Q: The target is the exodeoxyribonuclease 7 small subunit from Crocinitomicaceae, or one domain of it: MAIKATTTYEEALQRLKEIVRKLEQKEVKIDELSETVIEAKELVDFCRKKLDKTEEDIKKIIDPEDLATDTED

The starting binder is a nanobody: EVQLVESGGGLVQPGGSLTLSCAASGSTFSILFMAWYRQAPGKKRELVAGILRTNIEHYMDSVKGRFTISRDNAKNSVYLQMNSLRAEDTAVYYCAALPLYGSSRLYWGQGTLVTVSS

How does it sit?

A: It lies across a mostly helical surface. Binder L32, F33, L47, L52 and L98 cover a hydrophobic strip formed by target L23, I30, L33, V37 and I38. The CDR2 loop reaches target E24 and K26, while CDR3 meets target K41, E42 and R48. Numbering runs sequentially along each chain, without an antibody scheme. All structures and outcomes here are computed, not measured, and may be mistaken.

Q: The first step makes F33M in CDR1 and S104K in CDR3. F33 rests on target L33, S34 and V37; S104 hydrogen-bonds to target K41 and touches E42. Is binding better or worse?

A: Worse, by prediction, so the starting design remains the current lead. No reliable pose emerges. Losing the aromatic ring or placing a positive charge beside target K41 could each be responsible.

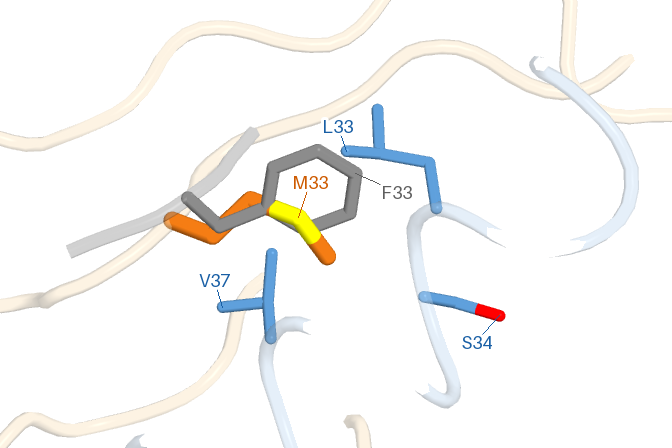
F33M beside target L33, S34 and V37, with the old side chain gray, the new one orange and the target's residues blue. Here and below, any dashes link polar atoms that lie close in one sampled model; the text goes by what most predictions agree on, which may be fewer bonds.

Q: Binder F29 in CDR1 and T54 in CDR2 have no lasting contact with the target. Verdict on F29D with T54S?

A: Predicted to be beneficial, and both mutations are carried forward. Neither new residue makes a consistent contact either, so the interface doesn't explain the gain.

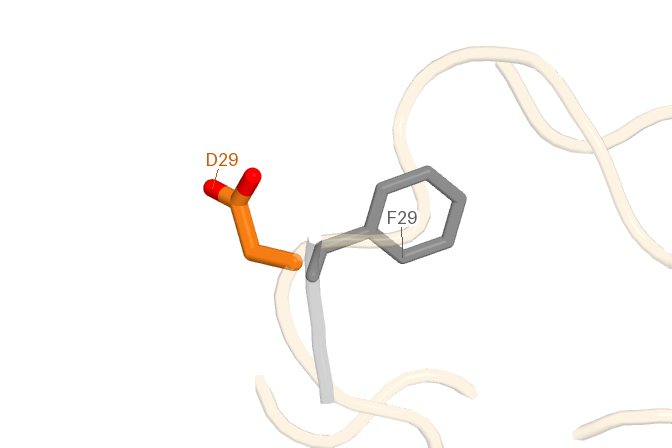
F29D, with no target residue near enough to draw.

Q: L52 in CDR2 lies against target L23 and V37, and L98 in CDR3 against target V37, I38 and K41. Would L52Y with L98M bind any differently from the current lead?

A: Yes, far more weakly in the prediction, and both leucines stay. The variant can't be placed with confidence. Perhaps the hydrophobic strip doesn't accommodate one or both new shapes.

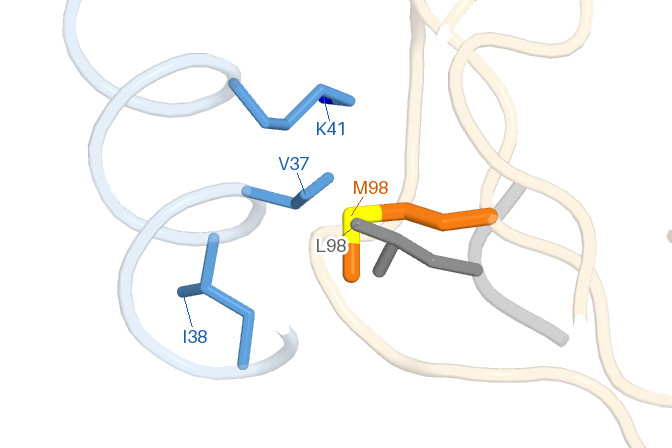
L98M with target V37, I38 and K41.

Q: In CDR3, Y101 now only grazes target K41, and L106 grazes target S34. Tighter or looser binding after Y101T and L106H?

A: Looser, as modelled, so the pair is dropped. H106 settles against target I38, and binder S103 gains a backbone hydrogen bond to target K41. However, binder F33 loses target S34, and binder E57 and H58 lose target K26. Gains in CDR3 may come at the other loops' expense.

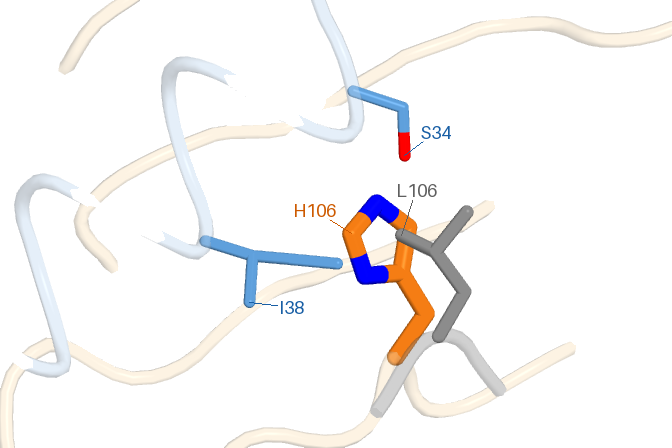
L106H with target S34 and I38.

Q: I56 in CDR2 leans on target E24, and L100 in CDR3 brushes target K41. Does I56K with L100W favour or disfavour binding?

A: It strongly disfavours predicted binding, and the current lead stands. A lysine near glutamate looks attractive, but with no dependable pose, neither its charge nor the tryptophan's bulk can be judged separately.

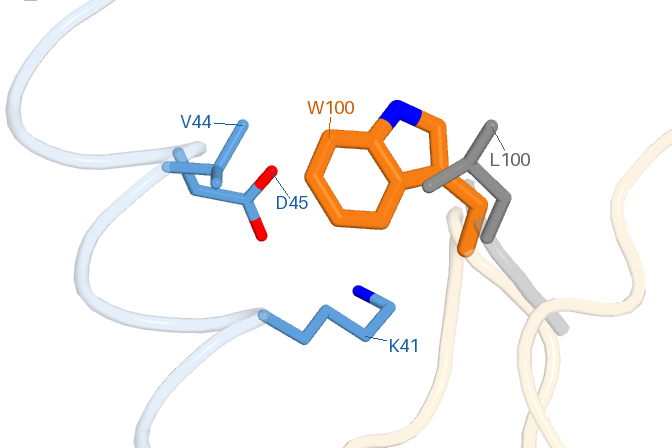
L100W laid onto the earlier design's pose, with target K41, V44 and D45.

Q: Consider Y59F with S104G. Y59 in CDR2 skims target I30, and S104 hydrogen-bonds to target K41. Does this step raise, lower or preserve binding?

A: It lowers computed binding greatly and is not kept. The binder's placement is uncertain. Glycine removes the serine hydroxyl and may loosen CDR3, though Y59F could contribute too.

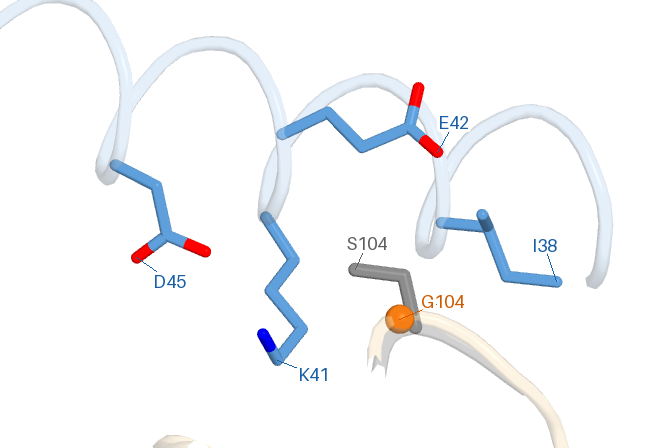
S104G with target I38, K41, E42 and D45.

Q: L32 in CDR1 sits against target V37, and S104 still bonds to target K41. Tell me whether L32Y with S104Q leaves binding better or worse.

A: Far worse, the prediction says, so nothing changes. Glutamine can form hydrogen bonds, but its longer reach may not suit this spot. That is a guess, since there is no trustworthy pose and the tyrosine arrives with it.

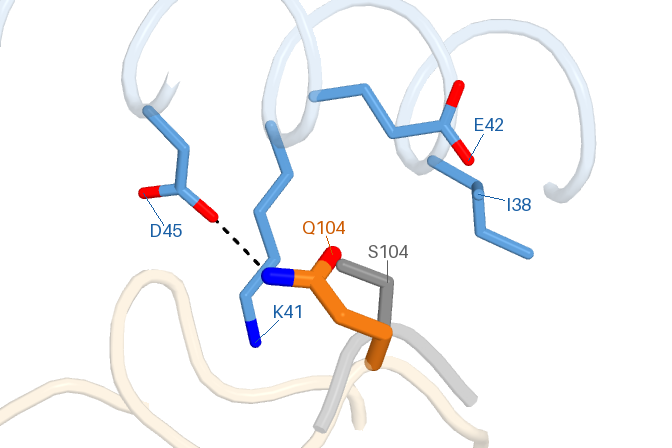
S104Q with target I38, K41, E42 and D45.

Q: G50 in CDR2 just reaches target L33, and S103 in CDR3 just reaches target K41. What is the verdict on G50R with S103I?

A: Highly detrimental to expected binding, and both are discarded. No convincing complex forms. Position 50 lies by the hydrophobic strip, where a long, charged arginine plausibly lacks room.

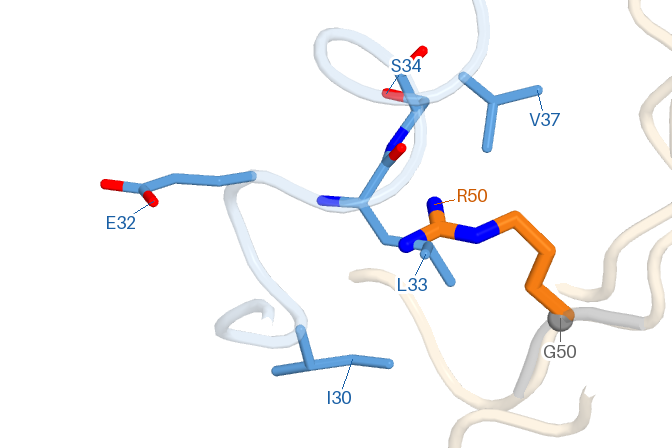
G50R laid onto the earlier design's pose, with target I30, E32, L33, S34 and V37.

Q: In CDR2, R53 has no stable target contact, while I56 rests on target E24. Would R53I with I56T change binding?

A: Yes, it is predicted to be stronger, and both join the current lead. T56 hydrogen-bonds to target E24 and nestles against E24 and K26, while I53 makes no regular contact. Binder S54 gains a hydrogen bond to target E24, H58 to the target L23 backbone, and S104 to target D45, though F33 loses target S34. A hydroxyl probably suits the glutamate better than a hydrocarbon does, but R53I may share the credit.

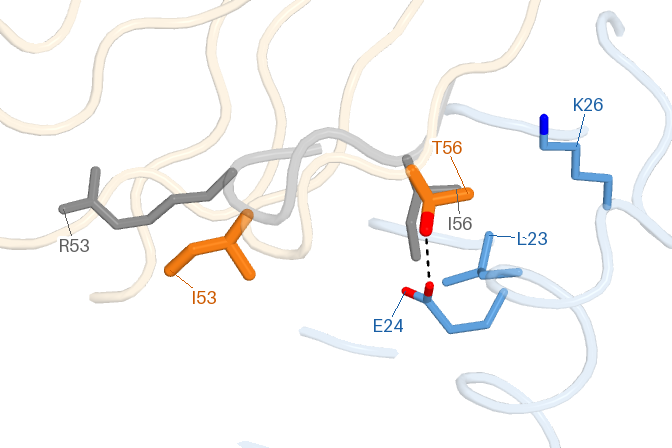
I56T and R53I with target L23, E24 and K26.

Q: In CDR3, Y101 now lies against target R48, and S104 hydrogen-bonds to target D45. Tighter or looser after Y101Q with S104I?

A: Neither, really, in the prediction, so the current lead stays. Q101 only brushes target K41 and R48, while I104 fits against target K41 and E42. Contact with their carbon stems may offset the lost hydrogen bond.

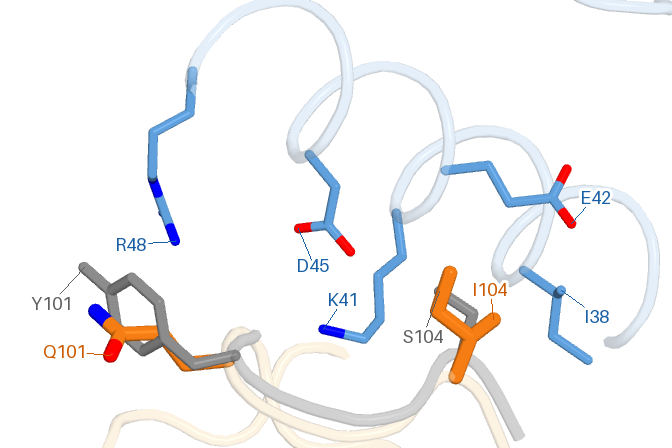
S104I and Y101Q with target I38, K41, E42, D45 and R48.

Q: P99 in CDR3 lightly touches target K41, and S104 bonds to target D45. Comment on whether P99V with S104F favours binding.

A: It heavily disfavours modelled binding and is set aside. No clear pose results. The proline may help shape the loop, or the phenyl ring may be too large for this charged patch.

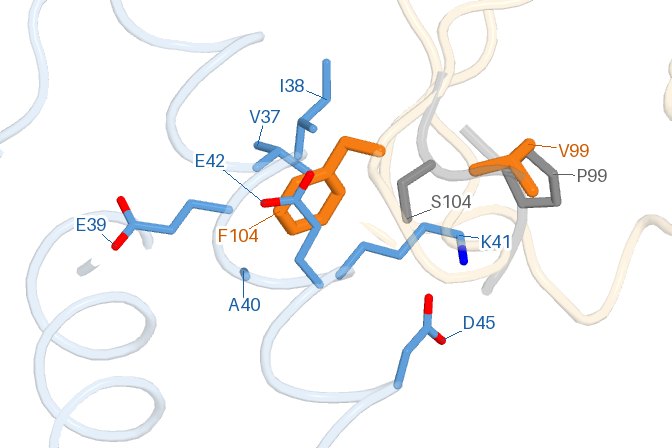
S104F and P99V laid onto the earlier design's pose, with target residues including K41, E42 and D45.

Q: Consider L32W in CDR1 with S103P in CDR3. L32 contacts target V37 and K41, and S103 grazes that same lysine. Is binding raised, lowered or preserved?

A: Raised, by prediction, and both mutations enter the current lead. W32 spans target L23, V37 and A40, while P103 still only grazes target K41. Binder S104 gains packing against that lysine, and L98 loses target I38. The broad indole may cover the hydrophobic strip more fully, and proline may steady CDR3, but their shares can't be separated.

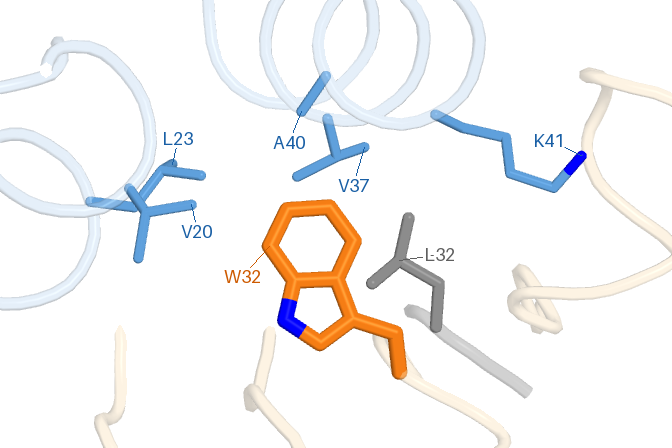
L32W with target V20, L23, V37, A40 and K41.

Q: S54 in CDR2 hydrogen-bonds to target E24. S104 bonds to target K41 and D45 and lies against K41 and E42. Better or worse with S54N and S104D?

A: Much worse, as computed, so both serines stay. D104 forms a salt bridge with target K41 but sits near the negative E42 and D45, whose repulsion may outweigh it. N54 scarcely reaches target E24, and binder T56 loses its hydrogen bond there. A new backbone bond from binder L100 to target K41 doesn't rescue the pair.

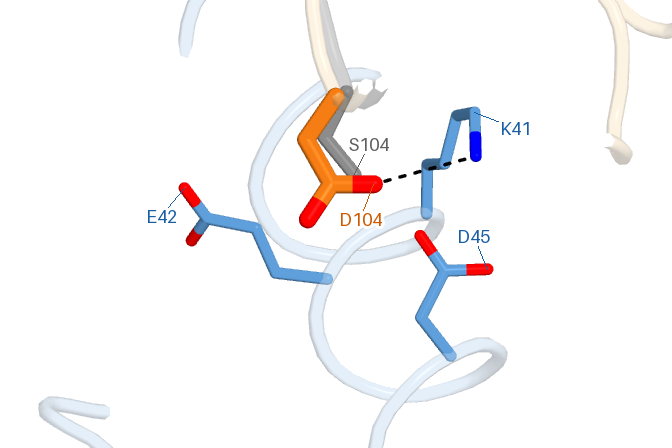
S104D with target K41, E42 and D45.

Q: S30 in CDR1 has no persistent contact. H58 in CDR2 hydrogen-bonds to the target L23 backbone and touches L23, K26 and L33. Verdict on S30G with H58Y?

A: Neutral in the prediction, and not adopted. Y58 keeps the backbone bond and the contacts with target K26 and L33, so it seems to do much of histidine's job. G30 stays unengaged, and binder M60 loses target I30.

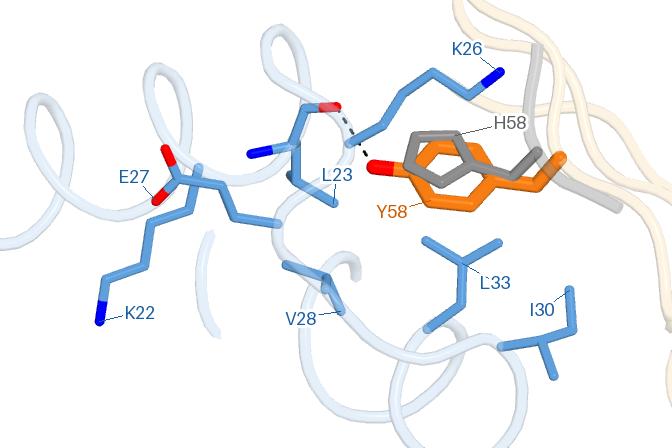
H58Y with target residues including L23, K26 and L33.

Q: W32 covers target L23, V37 and A40, while S104 engages target K41, E42 and D45. Would W32V with S104W bind any differently?

A: Yes, it is expected to bind far more weakly, and the current lead holds. Without a credible pose the cause is uncertain, but valine may leave hydrophobic surface uncovered while tryptophan crowds the charged patch.

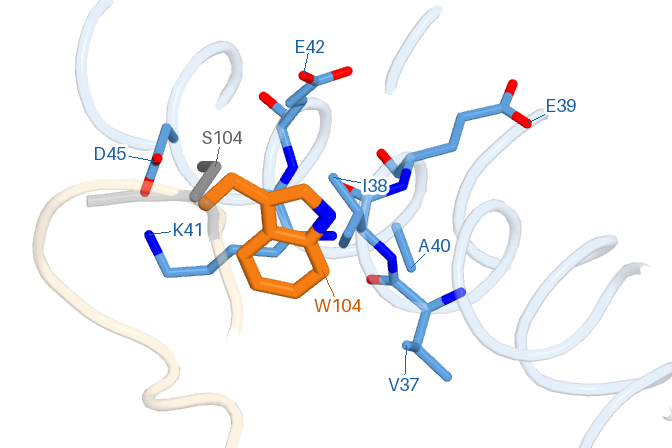
S104W laid onto the earlier design's pose, with target residues including K41, E42 and D45.

Q: H58 still meets target L23, K26 and L33, and L100 in CDR3 has a backbone hydrogen bond to target R48. Tighter or looser after H58Q with L100E?

A: Predicted binding is about equal, so neither is kept. Q58 touches target K26 and L33 and bonds to the V28 backbone, while E100 forms a salt bridge with target R48. Binder F33 regains target S34, and W32 trades target L23, V37 and A40 for K41 and V44. The gains and losses appear to cancel.

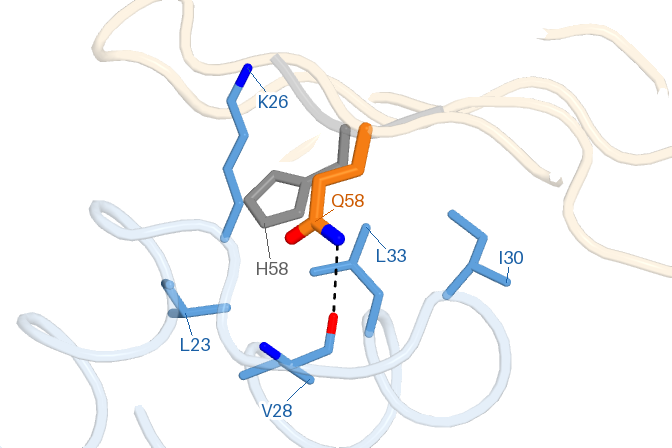
H58Q with target L23, K26, V28, I30 and L33.

Q: In CDR3, L98 rests on target V37 and K41, and Y101 on target R48. Does L98F with Y101F favour or disfavour binding?

A: It disfavours computed binding by a wide margin and is dropped. F98 contacts target V37 and I38, and F101 contacts target V44 and R48. Binder positions 98 and 104 both lose their hold on target K41, which may cost more than the new contacts return.

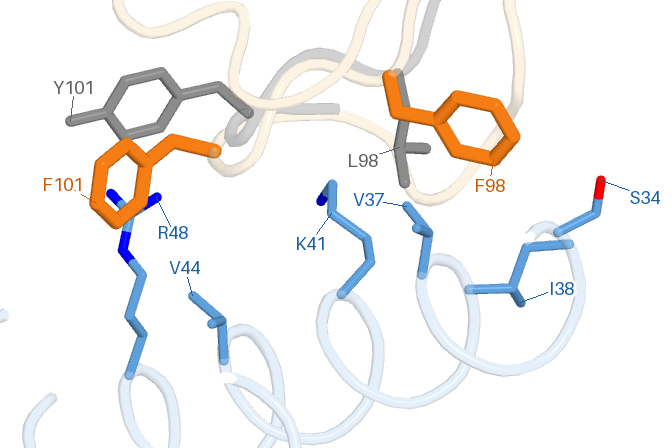
L98F and Y101F with target S34, V37, I38, K41, V44 and R48.

Q: Consider S54F with L106W. S54 hydrogen-bonds to target E24, and L106 in CDR3 skims target I38. Do they raise, lower or preserve binding?

A: They lower predicted binding, leaving the current lead in place. F54 lies on target V20 and E24, and W106 on target S34, V37 and I38. Binder W32, L98 and L100 add contacts too. Yet the S54 hydrogen bond is gone and binder S104 loses target K41, suggesting that extra packing doesn't repay those losses here.

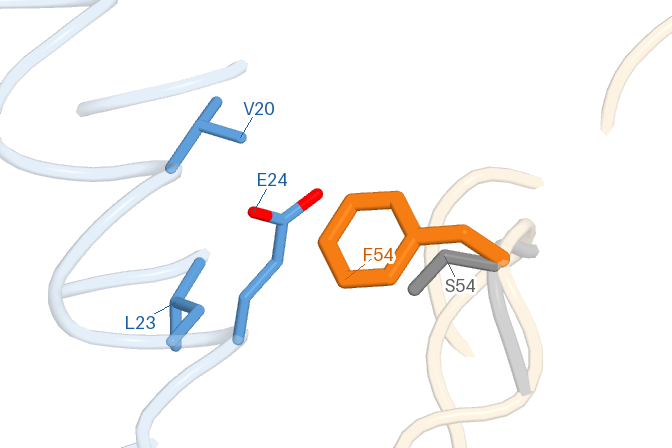
S54F, with the old binder laid onto the new pose, beside target V20, L23 and E24.

Q: Which design comes out best overall?

A: The one carrying F29D, L32W, R53I, T54S, I56T and S103P. It is predicted to bind far better than the start, with moderate confidence in its interface.

Its sequence is: EVQLVESGGGLVQPGGSLTLSCAASGSTDSIWFMAWYRQAPGKKRELVAGILISNTEHYMDSVKGRFTISRDNAKNSVYLQMNSLRAEDTAVYYCAALPLYGPSRLYWGQGTLVTVSS

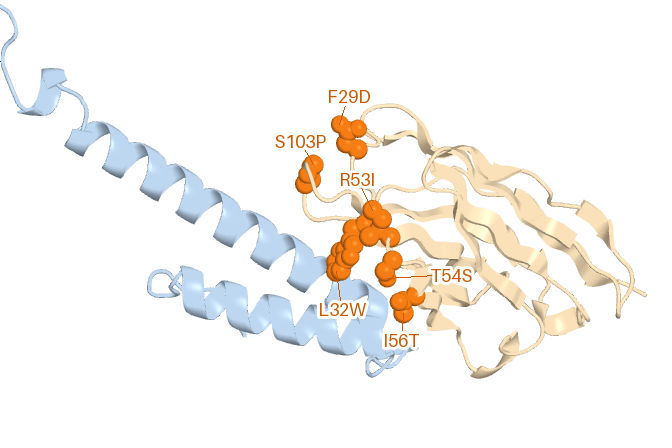
The whole final complex, with the target pale blue, the binder pale orange and side chains that differ from the start as orange spheres.

Q: What does this target want from a binder?

A: The predictions favour a hydrophobic centre with polar edges. Binder W32, F33, L52 and L98 cover target L23, L33, V37 and A40. In the framework, L47 and M60 meet target I30, and Y37 hydrogen-bonds to target S34.

At one edge, they favour small hydroxyl side chains at binder 54 and 56, facing target E24. Position 58 appears to accept histidine, tyrosine or glutamine, each able to bond to the target backbone. At the other edge, binder L100, Y101 and G102 engage target R48 or K41, and serine at 104 fits among target K41, E42 and D45, although isoleucine seems tolerated there.

They argue against charged or aromatic residues, glycine or glutamine at binder 104, arginine at 50, and replacing the leucines at 52 and 98. Because the mutations come in pairs, each warning is an inference. A new salt bridge or extra packing is no guarantee of better predicted binding when existing contacts give way.